Nanobody replacements against a Nocardiaceae phage tail fiber protein

Target sequence: MAIATTGLKNTMCDAYKGAGTWLSLHTSSPGSTGANEATGGSPAYARKQTTWGTSSGGAVTGTSVTFDVAAGTYTHWGLWTASSGGTYLDGGALSASQSPGAQSQIVAPITYTQT

Starting nanobody: QVQLVESGGGPVEAGGSLRLSCAASGRTSDIFLMAWFRQAPGKEREFLSVLMWRAGSTSIADSVKGRFTMSRDPAKITVYLQMNGLKPEDTAVYYCAAELFTDDGPRVFSEESLDWGQGTQVTVSS

Modelled complex:
């Protein structure tokens, strides 16, 4: 019976969403430092800000964001405290790699779940 | 692995205050979060608070909100639990826990995946 109740899991989600709101895309694993962040393109790649919803059911979902990206392969997402620079907070693999052959857009939903 | 050492427990009169400390060592550069739990005799372990290490944001369980606060000293790689207005019902062993970053995305969080300290006893007399 780890963190058994939904209320306790939601309390942990609240700390997570309080940490940061800026999402990034990466061409390979960000590691523990936020490495391999996307660059380039016209329009240029930039981090996008999500808005976190209410922690519910042991999870919190941020609004989907849309990235402008150059041709390339994008495999991971990241979370940061700022639109540029800042502190790398978390990351993970995308549900599937995205490999646009030309300048494109990638939509990324984000959910944090406490289990 | 991260090794965690709690301190600052002991006897205290009802209405009193204590500050618990938890110093981390080992793979401290990989800490994702630190948390406080407690376990009273005959009860299941209770979550109290969490701190997201890199940002410093905290969240406190409703049962102790307003009386307990969590903070950190990043230079000492230490978290604190400030406990005010203590009641006999707060008598428990208090545990510090940490979860480390995973290299490859979504964290796995369960009591089995945390690194735990050995605990410090708090005894609140009436």
């Amino acid at each position: 019976m780890a963190i058994a109740t939904t209320g306790l899991k939601n309390t942990m989600c609240d700390a997570y969403k309080g940490a940061g709101t800026w999402l990034s895309l990466h061409t390979s694993s960000p590691g523990s430092t936020g490495a391999n962040e996307a660059t380039g393109g016209s329009p240029a790649y930039a981090r996008k800000q999500t808005t976190w919803g209410t922690s519910s059911g042991g999870a919190v979902t941020g609004t989907s964001v849309t990235f402008d990206v150059a041709a390339g392969t994008y495999t991971h997402w990241g979370l940061w405290t700022a639109s540029s620079g800042g502190t790398y907070l978390d990351g993970g693999a995308l549900s599937a790699s995205q490999s646009p052959g030309a300048q494109s857009q990638i939509v990324a939903p984000i959910t944090y779940t406490q289990t | 692995q991260v090794q965690l050492v709690e301190s600052g427990g002991g006897p205290v009169e009802a209405g009193g205050s204590l500050r618990l400390s938890c110093a981390a060592s080992g793979r401290t550069s990989d800490i994702f979060l630190m948390a406080w739990f407690r376990q009273a005799p005959g009860k299941e372990r209770e979550f109290l608070s969490v701190l997201m290490w890199r940002a410093g944001s905290t969240s406190i369980a409703d049962s102790v909100k307003g009386r307990f606060t969590m903070s950190r000293d990043p230079a000492k790689i230490t978290v604190y639990l400030q406990m005010n207005g203590l009641k006999p019902e707060d008598t428990a062993v208090y545990y510090c826990a940490a979860e480390l970053f995973t290299d490859d995305g979504p964290r796995v969080f369960s009591e089995e995946s945390l690194d735990w300290g050995q605990g410090t006893q708090v005894t609140v007399s009436s």

The site on this tail fiber protein combines a helical face (L8 to A19), strand residues such as L89, D90 and Y112, and nearby loops. All structures and binding changes here are computed predictions, not observations. Numbering runs sequentially along each chain, without an antibody scheme. Every replacement is in the binder, and each mutant is compared with the baseline, the best design so far.

1. Q: A55 in CDR2 rests against target A19, and G105 in CDR3 grazes target G92 and A93. Good or bad for binding: A55L+G105T? A: Bad, the prediction says. No reliable pose emerges. Both replacements add bulk and may crowd the site, but neither can be singled out.

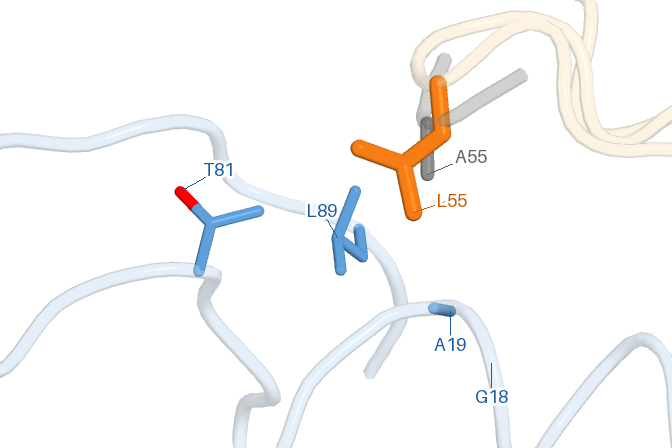
A55L near target G18, A19 and L89, with the old side chain gray, the new one orange and target residues blue. The close-ups each come from a single predicted structure, whose polar contacts are dashed; only those that persist from model to model count as bonds in the text.

2. Q: R54 in CDR2 hydrogen-bonds to the target backbone at S32 and Y88 and lies against T87 and Y88. R107 in CDR3 touches target Y112. Does R54Y+R107L impair binding? A: Yes, predicted binding is severely impaired. The binder's placement becomes uncertain, perhaps partly because tyrosine cannot reproduce the hydrogen bonds of R54.

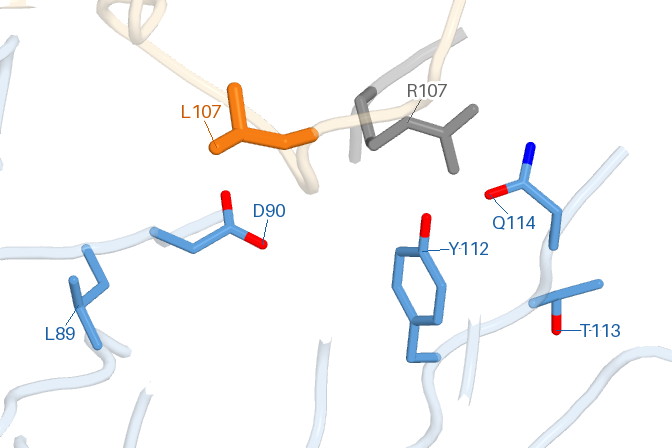
R107L near target D90, Y112 and Q114.

3. Q: What would you expect from R54K alone, at the arginine that bonds to target S32 and Y88? A: Expect much weaker binding, with no dependable pose. Lysine keeps the positive charge, so charge alone seems insufficient. Arginine's flat, branched array of hydrogen-bond donors may matter more.

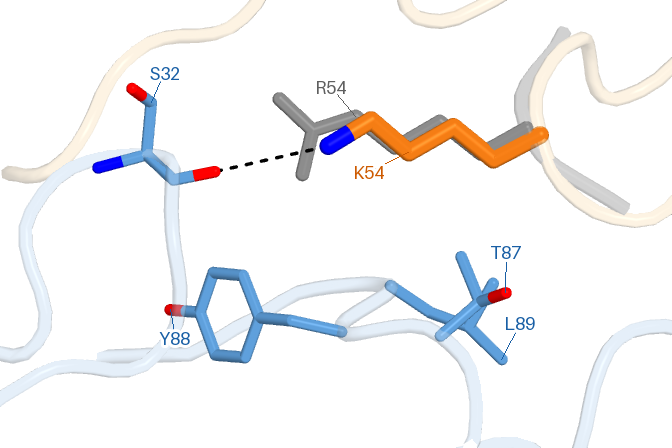
R54K near target S32, T87 and Y88.

4. Q: In CDR3, F101 lies against target L89 and D90, and F109 against target I3, M12 and Q114. Good or bad for binding: F101G+F109N? A: Bad, as modelled. The new contacts cannot be trusted, but removing both rings plausibly leaves less nonpolar surface buried.

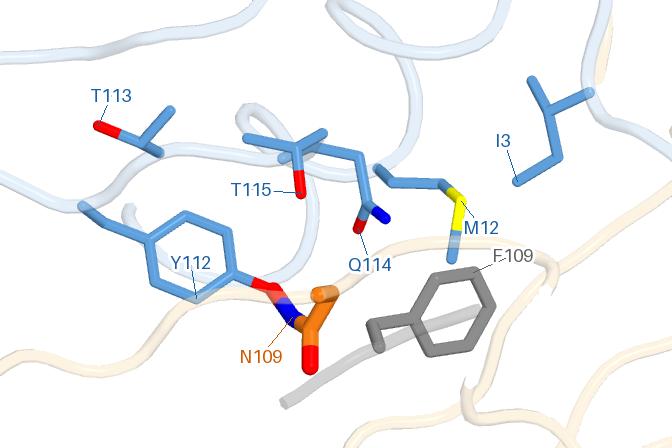
F109N near target I3, M12 and Q114.

5. Q: V50 in CDR2 touches target M12, while binder F101 meets target L89 and D90. Does V50N+F101Y impair binding? A: Yes, the computed loss is large, and the pose is unresolved. A polar amide beside methionine may be costly, though the added tyrosine hydroxyl could also contribute.

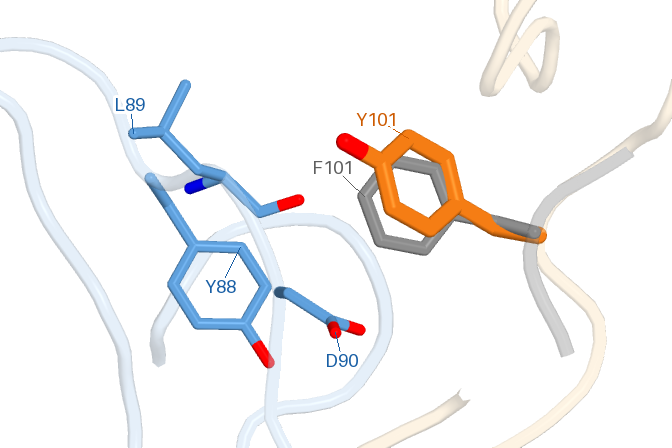
F101Y, laid onto the earlier design's pose, near target Y88, L89 and D90.

6. Q: What would you expect if R54I replaced the arginine that reaches the target backbone at S32 and Y88? A: Expect far weaker binding. No clear placement is found. Isoleucine's side chain cannot donate hydrogen bonds, which probably suits these backbone groups poorly.

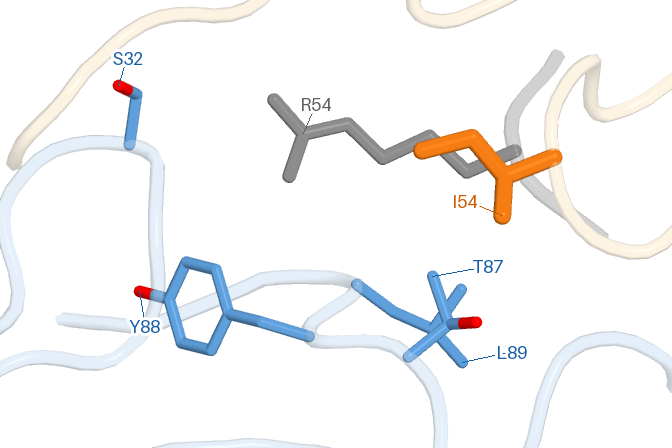
R54I near target S32, T87 and Y88.

7. Q: D30 in CDR1 only brushes target S32. Good or bad for binding: D30K? A: Neither, by prediction, so the baseline stays. K30 hydrogen-bonds to target S32, and binder E111 to the backbone of target A2. However, binder F101 and R107 lose their packing against target D90 and Y112, respectively. Gains and losses may cancel.

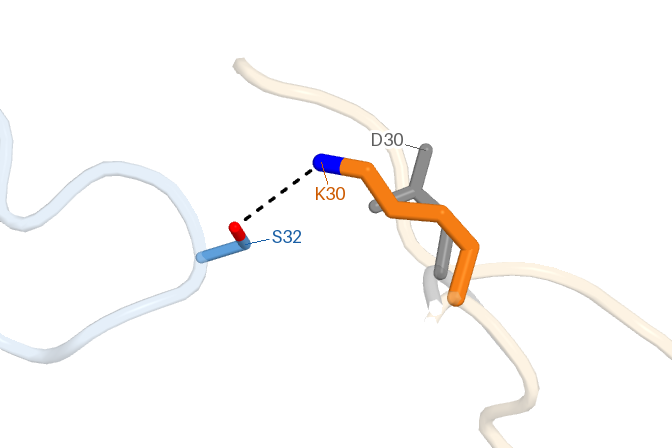
D30K near target S32.

8. Q: Binder V50 sits against M12 on the target helix. Does V50Y impair binding? A: Yes, modelled binding falls sharply. With no credible pose the cause is uncertain, but a tyrosine ring may be too large for the space valine fills.

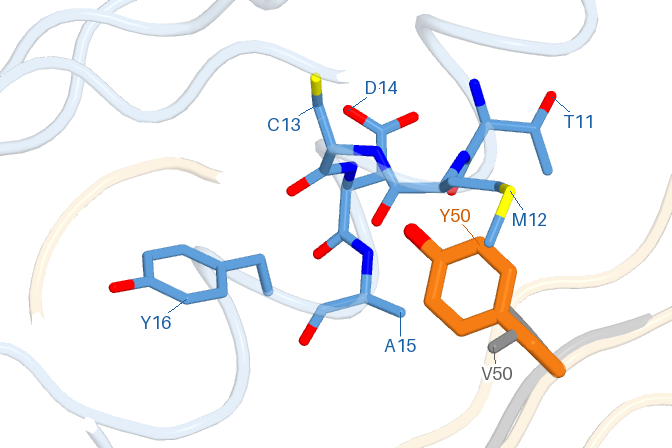
V50Y, laid onto the earlier design's pose, near target T11, M12, A15 and Y16.

9. Q: S57 in CDR2 hydrogen-bonds to the backbone of target A15, and binder F101 contacts target L89 and D90. What would you expect from S57R+F101W? A: Expect weaker binding, likely. The complex has no settled arrangement. Losing serine's short hydrogen bond or accommodating either larger side chain could be responsible.

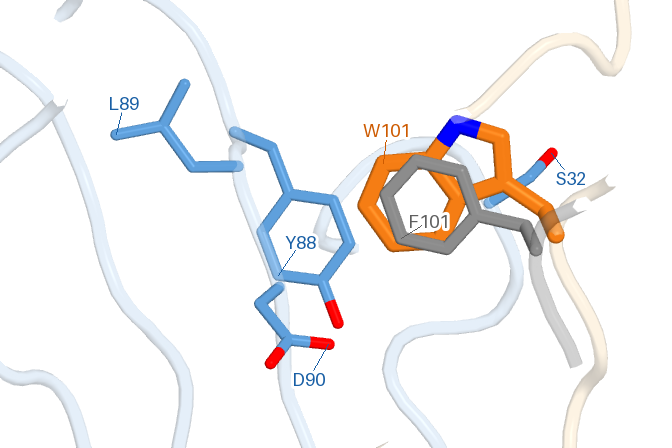
F101W near target S32, Y88, L89 and D90.

10. Q: Binder A55 touches target A19, and E111 in CDR3 skims target M1 and A2. Good or bad for binding: A55M+E111M? A: Bad, according to the prediction, which leaves the pose in doubt. Together with mutant 1, this suggests limited room at position 55, although neither mutant isolates it.

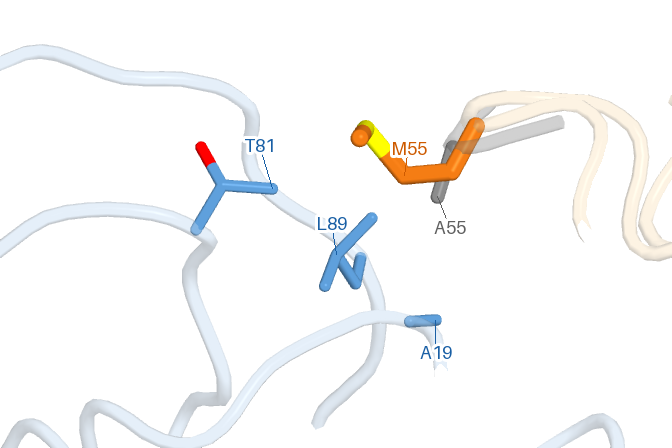
A55M near target A19, T81 and L89.

11. Q: Binder R54 bonds to the backbone of target S32 and Y88, while binder G105 grazes target G92 and A93. Does R54N+G105K impair binding? A: No; predicted binding is about the same, and the baseline stays. N54 keeps the Y88 bond and touches target T87, while K105 finds no lasting partner. Binder F101 gains contact with target S32 and Y88, and binder W116 with target I3. Asparagine's amide may preserve enough of arginine's bonding, though K105 could be compensating.

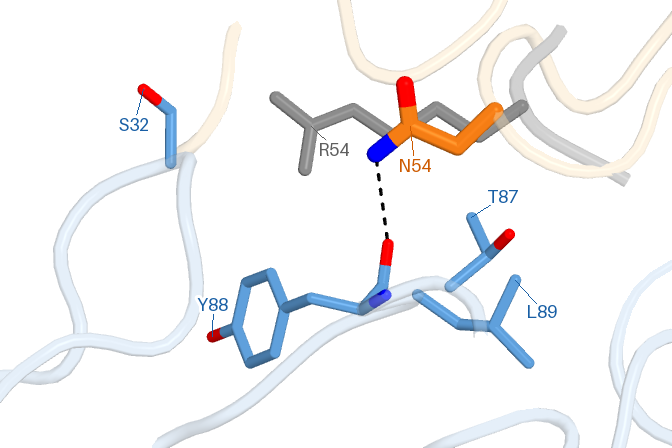
R54N near target S32, T87 and Y88.

12. Q: What would you expect from G105R alone, at the glycine that lightly touches target G92 and A93? A: Expect stronger binding, probably. G105R joins the baseline. R105 forms a salt bridge with target D90 and a hydrogen bond to the backbone of target G91. These polar links apparently outweigh lost framework contacts, between binder F37 and target I3 and between binder F47 and target M12.

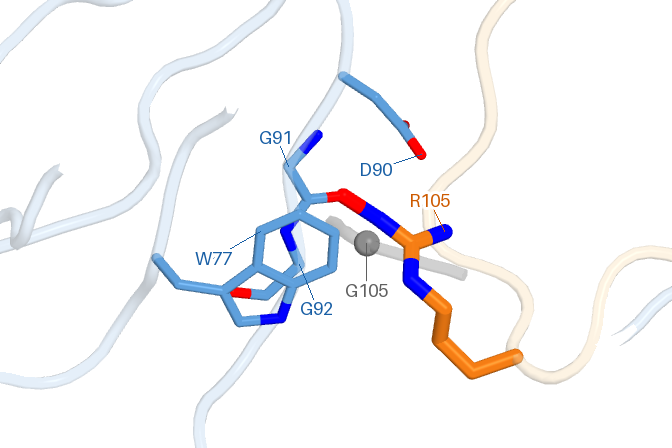
G105R near target W77, D90 and G91, with the old binder laid onto the new pose.

13. Q: In the baseline's CDR3, D103 has no steady partner and P106 leans on target T115. Good or bad for binding: D103P+P106V? A: Bad, as computed. P103 meets target G31, while V106 makes no lasting contact. Binder R54 gains packing with target L89, and binder F109 with target I3. These contacts do not explain the decline; relocating a proline may strain the loop.

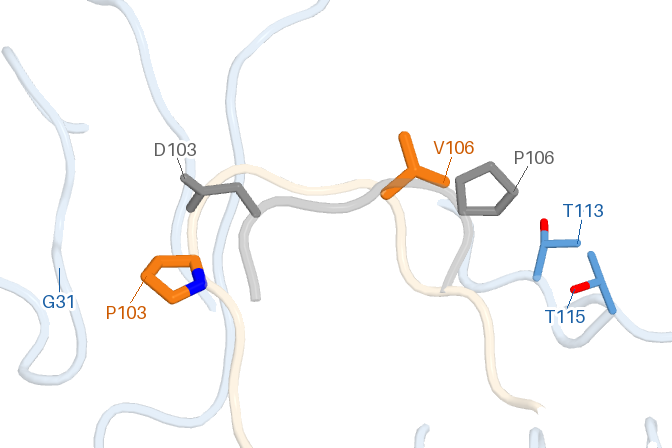
D103P+P106V near target G31, T113 and T115.

14. Q: Binder P106 touches target T115. Binder R107 now has a salt bridge with target D90, packing against Y112 and backbone hydrogen bonds with T115. Does P106K+R107S impair binding? A: Yes, predicted binding is greatly impaired, and no trustworthy pose remains. The loop may miss proline's rigidity, arginine's contacts or both.

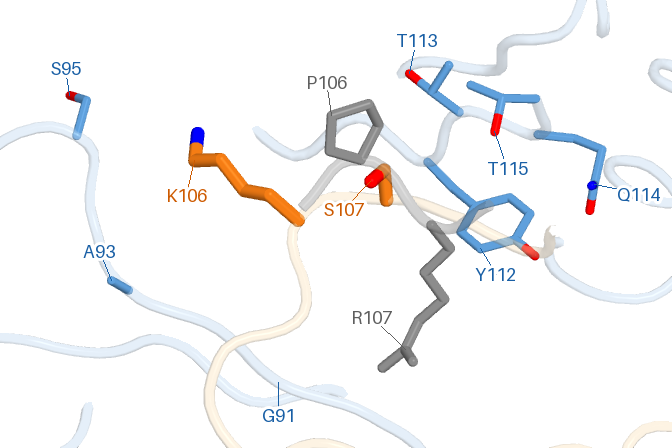
P106K+R107S near target G91, Y112 and T115.

15. Q: S59 in CDR2 hydrogen-bonds to the backbone of target T11 and sits against T11 and A15. Binder E112 in CDR3 has no stable target contact. What would you expect from S59T+E112V? A: Expect much weaker binding. The placement is unreliable. Threonine's extra methyl may crowd the helix, or V112 may disturb CDR3.

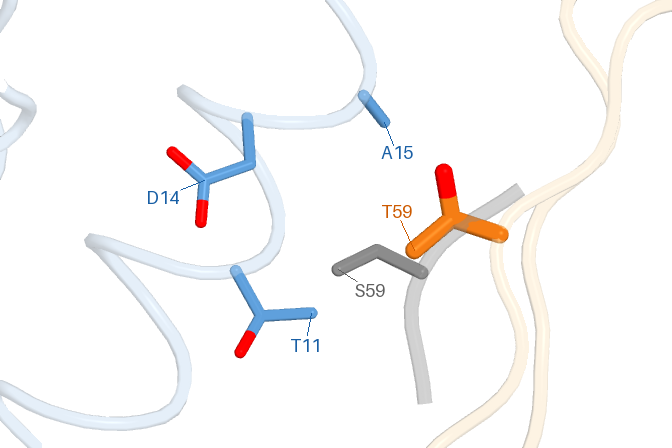
S59T near target T11, D14 and A15.

16. Q: Binder R105 and R107 both form salt bridges with target D90. R105 also bonds to target G91, and R107 contacts target Y112 and T115. Good or bad for binding: R105S+R107N? A: Good, by a large predicted margin, and both enter the baseline. S105 only skims target D90 to G92. N107 hydrogen-bonds to target D90 through its side chain, and to D90 and Y112 through its backbone. Binder M52, P106 and V108 gain contact with target M12, W77 and Q114, respectively. Shorter side chains may let the loop settle closer, though the credit belongs to the pair.

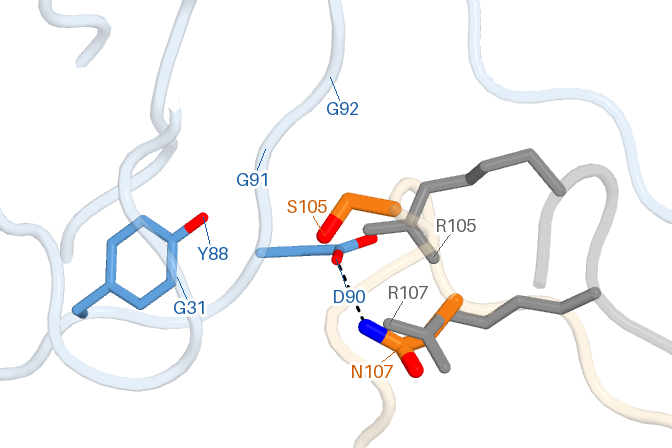
R105S+R107N near target D90, G91 and G92, with the old binder laid onto the new pose.

17. Q: Binder S59 bonds to the backbone of target T11 and touches T11, D14 and A15. Binder F109 lies against target I3 and M12, its backbone bonding to target Q114. Does S59A+F109L impair binding? A: No, it greatly improves predicted binding, and both replacements are kept. A59 loses the hydrogen bond but retains the packing. L109 gives up I3 but keeps M12 and Q114, and binder V108 gains contact with target Y112. Smaller nonpolar side chains may fit the helix more snugly, though their separate effects are unknown.

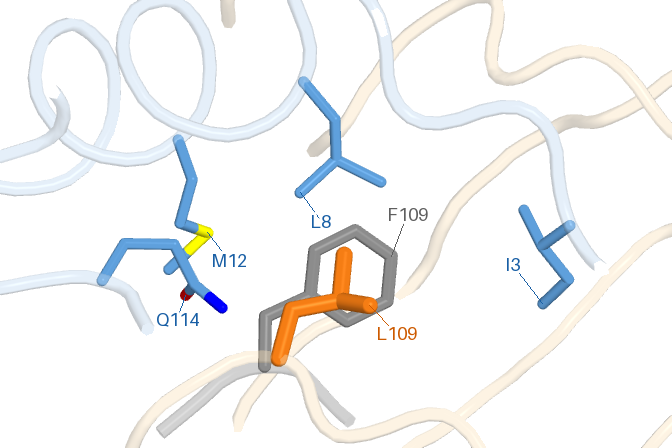
F109L near target I3, L8, M12 and Q114.

The best design overall carries S59A+G105S+R107N+F109L and is predicted to bind far better than the start, with a confidently modelled interface.

Its sequence: QVQLVESGGGPVEAGGSLRLSCAASGRTSDIFLMAWFRQAPGKEREFLSVLMWRAGSTAIADSVKGRFTMSRDPAKITVYLQMNGLKPEDTAVYYCAAELFTDDSPNVLSEESLDWGQGTQVTVSS

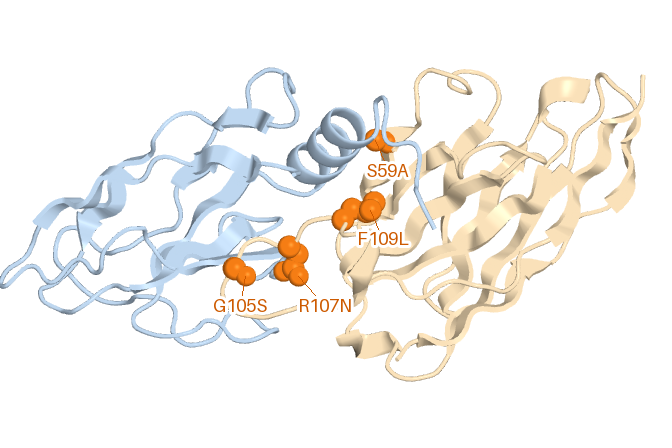
The final complex, with the target pale blue, the binder pale orange and side chains that differ from the start as orange spheres.

What does this target want from a binder? Along its helix, the predictions favor closely fitting, mostly nonpolar side chains. Binder L33, V50, M52 and L109 surround target M12, binder F47 covers target L8 and T11, and the small binder residues A55, S57 and A59 line the helical face. Avoid tyrosine at binder position 50. Enlarging positions 55, 57 or 59 also fares poorly, though only paired replacements test this.

At target S32 and Y88, the predictions favor a well-placed hydrogen-bond donor at binder position 54. Arginine serves, and asparagine is tolerated alongside G105K, but avoid lysine and isoleucine. Binder F101 is worth keeping nearby, since every pair that replaces it is predicted to bind more weakly.

Around target D90, Y112 and Q114, the predictions favor a CDR3 that bonds through its backbone, with short polar S105 and N107 together, supported by packing from P106, V108 and L109. This arrangement outperforms the salt bridges to D90. Be cautious about replacing P106, as both pairs that do so weaken modelled binding.